# Mutational analysis of a minibinder against Cmr5

The target is the CRISPR type III-B/RAMP module-associated protein Cmr5 from Methylococcaceae.

Target sequence: MQTRSQQHSKLAYEHISRISQDESNGWSENETKQYGALCHRFPILVLRSGLAQAVAFVSIKAAAGKKPYQTFLKHLSIIVSGESQEFAAFQQQIHRMALADYQRATRRVLDAAVWYKRFAVSLLKVEAGDTDD

Starting binder sequence: MMTDEELREEIEALLKELEEMVEKMTNPKAKAAVEFQIQLFRERVARGDDLEIIIADVKETIRLVRN

Predicted structure:
């Protein structure tokens, strides 16, 4: 039986190792840095502005077609609900949540973020504050 | 130190700027995403969330739309 922390560690590793290894149809170096930067920034956004607003921030770039932002939200939807979702559906799910479900989703996201940050450093070589435009 | 009234005036000015940017957007998915952001900001103001945090968040949204 896996703990939730073990489940988060496994998902984070699987998601980020795929990003680190995808070369033929994958991301540019800049796109990889953008995903890694999101891993570091997103939990800060959640703590400051709440889960719904944090997702809405990322959704702006996802809606503009930016692959790292779209992928980040798909990974996040798997953490929250166990299913990959498109960002617009995911935003609406969060917006409709009852308070108790919203608080649980927020806790899950913050707990999982520890693993995404660690693997962003170790596998993507993206440190806190490395990225920006 | 800004009063609540001054903070609300700044939020309205920033939201107006953001609404003008939205009117000029041509990508329908991006436009809808920013419109949803504006809805969230107005809901946060109405429920009494920290106005200084909201101002910072609206400014960040403007930066994201511009870039």
């Amino acid at each position: 039986m896996q703990t939730r922390s073990q489940q988060h560690s496994k998902l984070a590793y699987e998601h980020i190792s795929r990003i680190s290894q995808d070369e033929s149809n994958g991301w540019s170096e800049n796109e990889t840095k953008q995903y890694g930067a999101l891993c570091h920034r997103f939990p800060i956004l959640v703590l400051r502005s709440g889960l719904a607003q944090a997702v809405a921030f990322v959704s702006i770039k996802a809606a503009a077609g930016k692959k790292p932002y779209q992928t980040f939200l798909k990974h996040l939807s798997i953490i929250v609900s166990g299913e990959s979702q498109e960002f617009a559906a995911f935003q609406q799910q969060i917006h409709r949540m009852a308070l108790a479900d919203y608080q649980r989703a927020t806790r899950r996201v913050l707990d999982a973020a520890v693993w995404y940050k660690r693997f962003a450093v170790s596998l993507l070589k993206v440190e806190a504050g490395d990225t920006d435009d | 130190m800004m009063t609540d009234e001054e903070l609300r005036e700044e939020i309205e000015a920033l939201l107006k700027e953001l609404e003008e940017m939205v009117e000029k957007m041509t990508n329908p998915k991006a436009k809808a995403a920013v419109e949803f952001q504006i809805q969230l900001f107005r809901e946060r103001v109405a429920r009494g969330d920290d106005l200084e945090i909201i101002i910072a968040d609206v400014k960040e949204t403007i930066r994201l739309v511009r870039n």

All structures and outcomes here are computed predictions, plausible but untested by experiment.

## 1. Arginine 44 to leucine

Arg44, on binder helix 2, hydrogen-bonds to target Gln53 and rests against it. Mutation to leucine is predicted to destabilize the complex severely, so the starting sequence remains the working design. No reliable binding mode emerges, possibly because leucine lacks arginine's reach and hydrogen-bond donors.

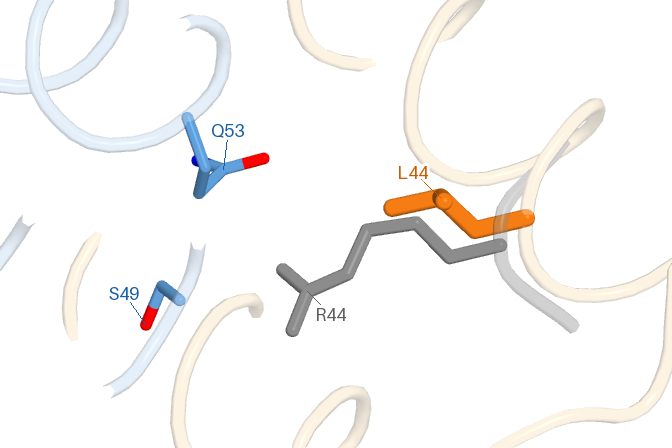
Binder arginine 44 (gray) to leucine (orange), with target Ser49 and Gln53 (blue). Throughout, dashed lines are the polar contacts of just the one model drawn; only those that persist from model to model count as bonds in the text.

## 2. Leucine 64 to alanine

Leu64, on binder helix 3, lies against target Ile60. The alanine mutant scores below the working design. Ala64 meets target Phe57 instead, and despite some new packing on helix 2, binder Glu43 loses its hydrogen bond to target His95. A methyl group probably covers this hydrophobic patch too sparsely.

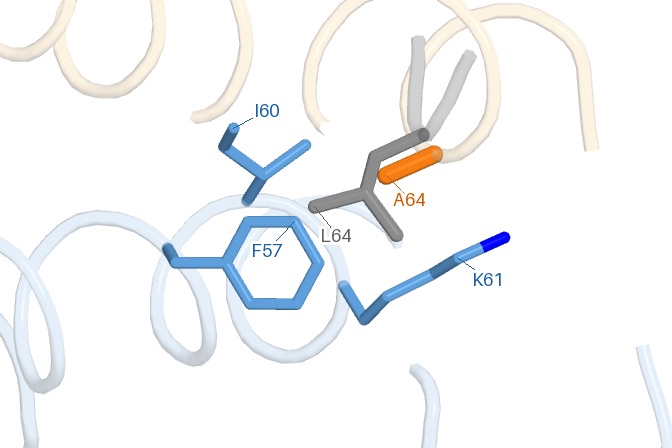
Leucine 64 to alanine, with target Phe57, Ile60 and Lys61.

## 3. Arginine 44 to tyrosine

Tyrosine replaces binder Arg44, a hydrogen-bond partner of target Gln53. Predicted affinity falls sharply, and the binder's placement becomes uncertain. Tyrosine can donate a hydrogen bond yet fares like leucine, suggesting that arginine's flexibility or charge also matters.

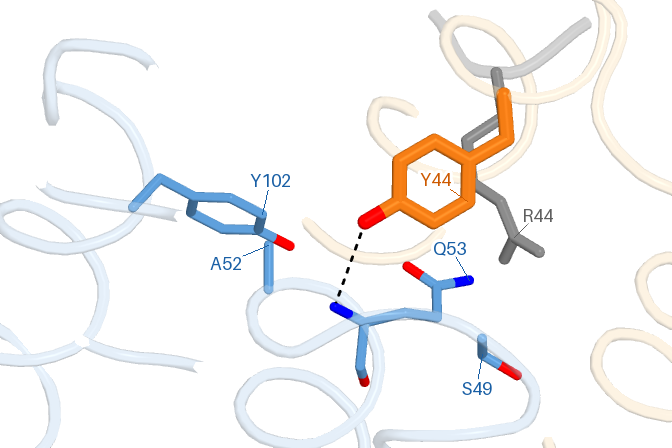
Arginine 44 to tyrosine, with target Ser49, Ala52, Gln53 and Tyr102.

## 4. Aspartate 57 to valine

Asp57, on binder helix 3, hydrogen-bonds to target Ser49 and contacts target Phe57. Valine is predicted to be strongly deleterious. It only grazes target Leu45 and Ser49, and the bond from binder Glu43 to target His95 disappears. The likely cost is the loss of a carboxylate that pairs with the serine hydroxyl.

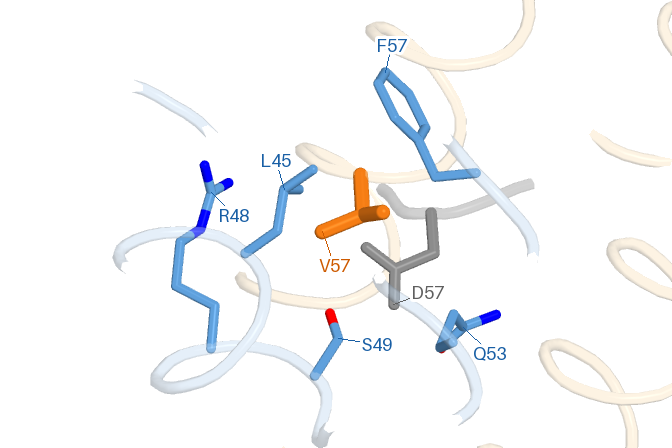
Aspartate 57 to valine, with target Leu45, Arg48, Ser49, Gln53 and Phe57.

## 5. Glutamate 43 to aspartate and leucine 64 to lysine

Binder Glu43 hydrogen-bonds to target His95, while binder Leu64 touches target Ile60. The double mutant comes out behind in the prediction. The shorter Asp43 makes no lasting contact, and Lys64 forms a salt bridge with target Asp132 but approaches the positive charge of target Arg41. Lost contacts or repulsion may outweigh the salt bridge, though the mutations' effects cannot be separated.

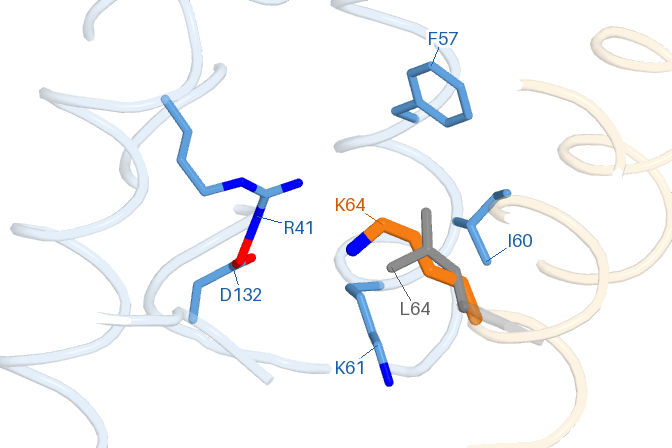
Leucine 64 to lysine, with target Arg41, Phe57, Ile60, Lys61 and Asp132.

## 6. Asparagine 27 to leucine

Asn27, in a binder loop, brushes target Ala63 and Ala64. Leucine is predicted to be neutral and is not retained. Its contact with those alanines is just as faint, which probably explains why polarity matters little here.

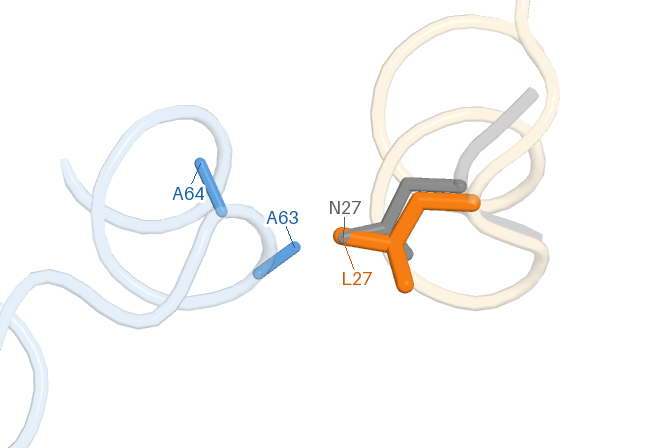
Asparagine 27 to leucine, with target Ala63 and Ala64.

## 7. Arginine 44 to leucine and asparagine 67 to glutamine

Binder Arg44 bonds to target Gln53, whereas the binder's C-terminal Asn67 scarcely reaches target Lys61. This mutant scores far below the working design and has no well-defined bound position. Leu44 alone behaves similarly, so it probably accounts for the loss, and Gln67 offers no evident rescue.

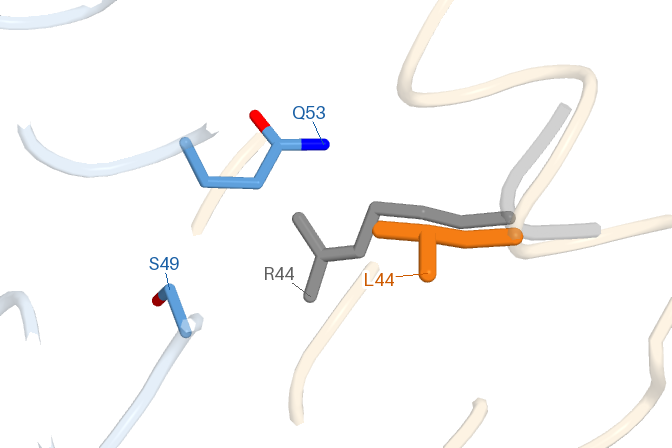
Arginine 44 to leucine, with target Ser49 and Gln53.

## 8. Alanine 56 to tyrosine and threonine 61 to tryptophan

On binder helix 3, Ala56 lightly touches target Arg48, and Thr61 skims target Phe57 and Ile60. Enlarging both is predicted to destabilize the complex greatly. No dependable arrangement results, perhaps because one or both aromatic side chains crowd the interface.

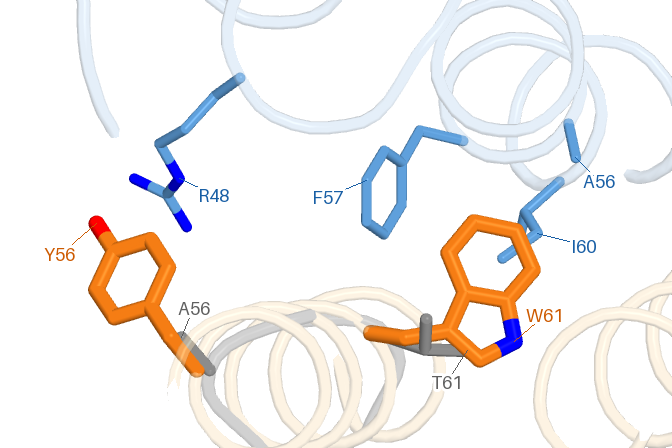
Alanine 56 to tyrosine and threonine 61 to tryptophan, overlaid on the working design's pose, with target Arg48, Ala56, Phe57 and Ile60.

## 9. Alanine 30 to aspartate

Ala30, on binder helix 2, sits against target Ala63. With aspartate, predicted affinity falls steeply. The binder cannot be placed reliably, plausibly because a carboxylate must shed water against a nonpolar surface that offers it no partner.

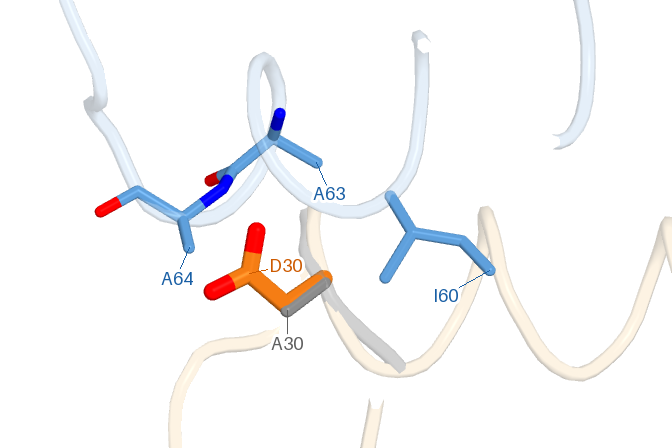
Alanine 30 to aspartate, overlaid on the working design's pose, with target Ile60, Ala63 and Ala64.

## 10. Threonine 61 to tryptophan

Binder Thr61, in marginal contact with target Phe57 and Ile60, now changes on its own. The mutant comes out far behind in the prediction, with no convincing binding mode. Tryptophan could therefore account for the result of mutant 8, leaving the effect of binder Tyr56 unknown. Light contact apparently does not imply room for an indole ring.

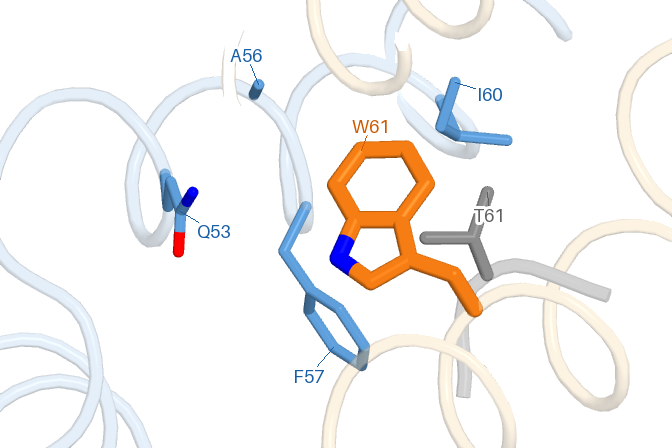
Threonine 61 to tryptophan, with target Gln53, Ala56, Phe57 and Ile60.

## 11. Phenylalanine 41 to leucine

Phe41, on binder helix 2, leans on target Gln53. Leucine is predicted to be strongly beneficial, and this mutant becomes the working design. Leu41 keeps the contact, while binder Ala33 and Arg44 gain packing against target Ile60 and Ser49, respectively, and binder Leu64 leaves Ile60. The smaller hydrophobic side chain may let helix 2 settle more snugly, although the contacts only partly explain so large a gain.

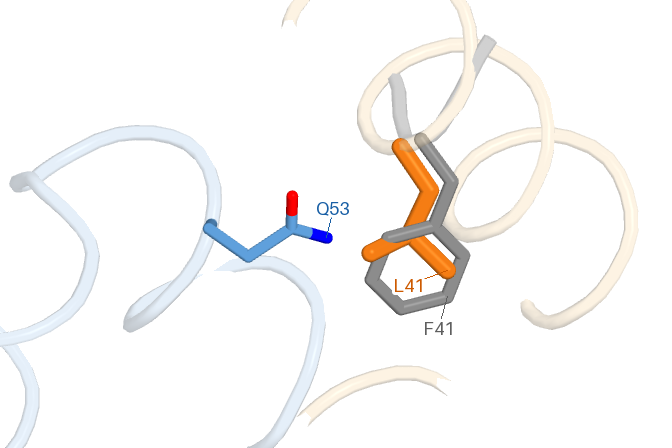
Phenylalanine 41 to leucine, with target Gln53.

## 12. Alanine 30 to leucine and glutamine 37 to asparagine

Binder Ala30 now only grazes target Ala63. Gln37, on the same helix, hydrogen-bonds to target Gln53 and contacts target Ala56, Phe57 and Ile60. Predicted affinity rises, and both mutations join Leu41 in the working design.

Leu30 reaches target Ile60, while Asn37 keeps the Gln53 bond and adds a hydrogen bond to the backbone of target Ala56. Binder Leu64 regains Ile60, and its backbone bonds to target Lys61, although some helix 2 packing is lost. Better hydrophobic coverage and a well-placed shorter amide may both help, but neither is tested alone.

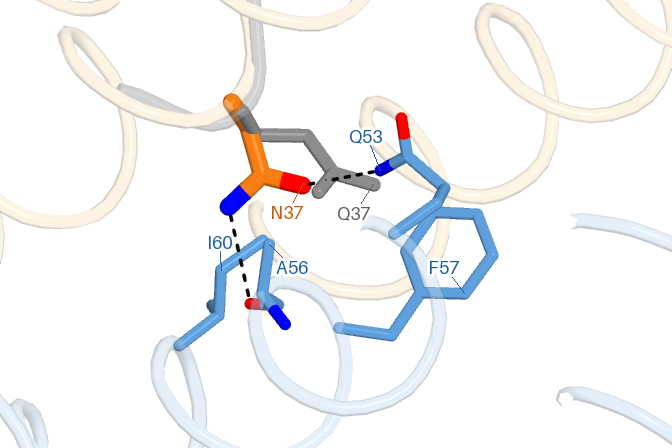
Glutamine 37 to asparagine, with target Gln53, Ala56, Phe57 and Ile60.

## 13. Asparagine 27 to aspartate and phenylalanine 36 to tyrosine

Binder Asn27 now hydrogen-bonds to the backbone of target Ala63, and Phe36, on binder helix 2, lies against target Gln91 and His95. The mutant scores about level with the working design and is not kept. Tyr36 adds packing with target Ala56 and a hydrogen bond to His95, but Asp27 lacks the backbone bond and binder Glu43 loses its own bond to His95. These gains and losses may cancel.

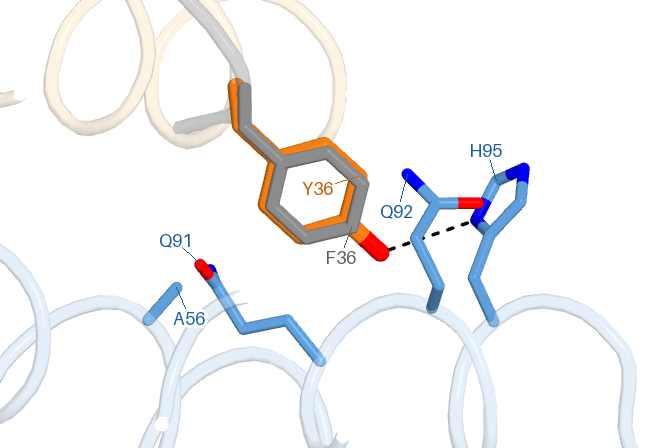
Phenylalanine 36 to tyrosine, with target Ala56, Gln91, Gln92 and His95.

## 14. Leucine 30 to proline and alanine 33 to glutamate

On binder helix 2, Leu30 covers target Ile60, and Ala33 lies at the fringe of target Ser59, Ile60 and Ala63. Together the mutations are predicted to be highly deleterious, leaving no trustworthy complex. Proline may distort the helix, and glutamate may force charge into a tight space; either could be responsible.

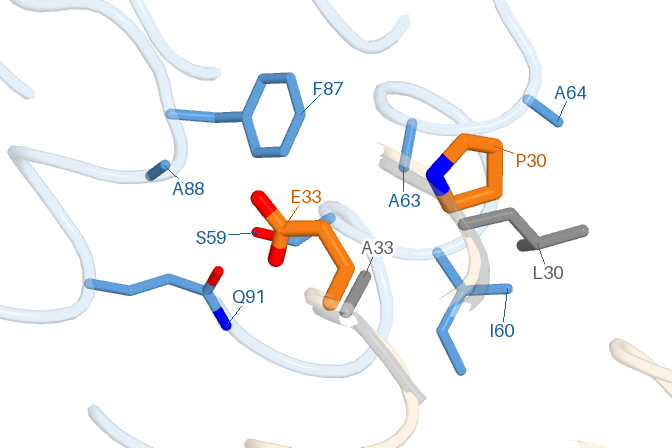
Leucine 30 to proline and alanine 33 to glutamate, overlaid on the working design's pose, with target Ser59, Ile60, Ala63, Ala64, Phe87, Ala88 and Gln91.

## 15. Arginine 44 to phenylalanine and aspartate 57 to tyrosine

Binder Arg44 and Asp57 hydrogen-bond to target Gln53 and Ser49, respectively. With aromatic residues at both positions, the mutant scores far below the working design. Its binding mode is unresolved. As with the earlier single mutations at these sites, loss of charged hydrogen-bonding groups is a likely cause.

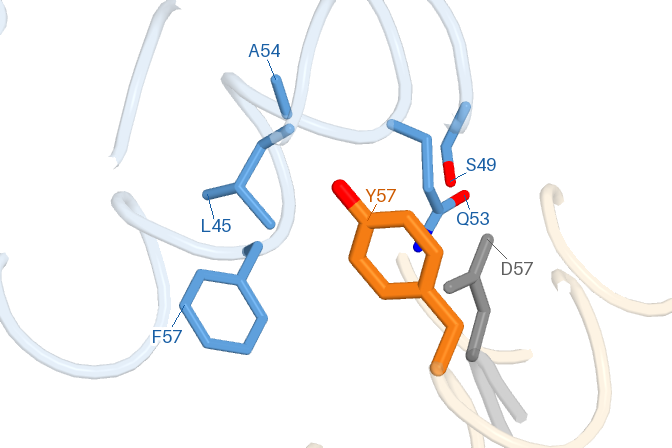
Aspartate 57 to tyrosine, with target Leu45, Ser49, Gln53, Ala54 and Phe57.

## 16. Leucine 40 to threonine and isoleucine 53 to glutamate

Leu40, on binder helix 2, contacts target Ala52, while Ile53, on binder helix 3, brushes target Arg48 and Ser49. The pair of mutations is predicted to destabilize the complex and is not retained. Thr40 touches target Ala52 and Gln53, Glu53 forms no salt bridge with nearby Arg48, and binder Phe36 loses contact with target His95. Reduced hydrophobic packing at either position may be the cause.

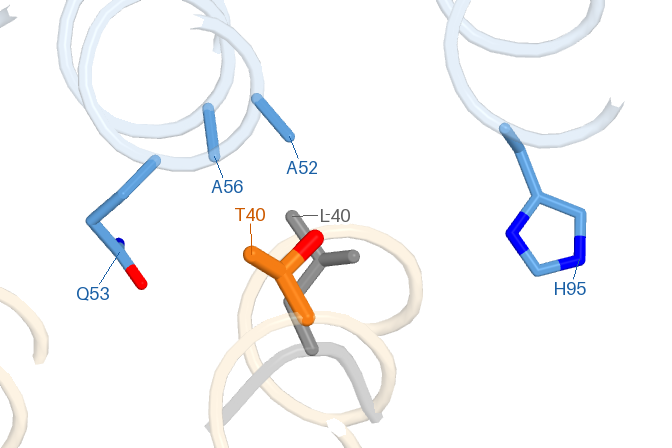
Leucine 40 to threonine, with target Ala52, Gln53, Ala56 and His95.

## Final design and predicted preferences

The best design carries alanine 30 to leucine, glutamine 37 to asparagine and phenylalanine 41 to leucine. It scores far above the starting binder, with a confidently modelled interface.

Final binder sequence: MMTDEELREEIEALLKELEEMVEKMTNPKLKAAVEFNIQLLRERVARGDDLEIIIADVKETIRLVRN

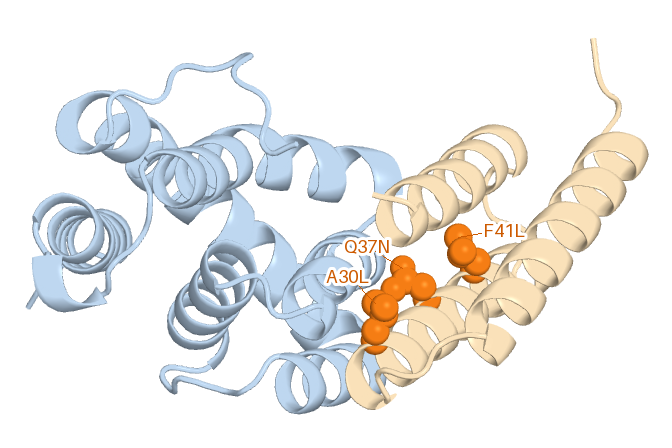
The final complex, with the target pale blue, the binder pale orange and side chains that differ from the start as orange spheres.

The predictions favor a binder whose helices 2 and 3 combine polar anchors with hydrophobic packing. Arg44 and Asn37 bond to target Gln53, with Asn37 also reaching the backbone of target Ala56. Binder Asp57 pairs with target Ser49, and binder Glu43 with target His95. Aliphatic residues at binder positions 30, 34 and 64 cover target Ile60, and binder Leu40 covers target Ala52. Position 36 appears to accept phenylalanine or tyrosine against target Gln91 and His95. Leucine in place of phenylalanine at position 41 gives the clearest individual gain.

The predictions disfavor hydrophobic or aromatic replacements for binder Arg44 and Asp57, aspartate at position 30, tryptophan at 61 and alanine at 64. Proline at 30, glutamate at 33 or 53, threonine at 40, aspartate at 43 and lysine at 64 also warrant caution, although that evidence comes only from double mutants.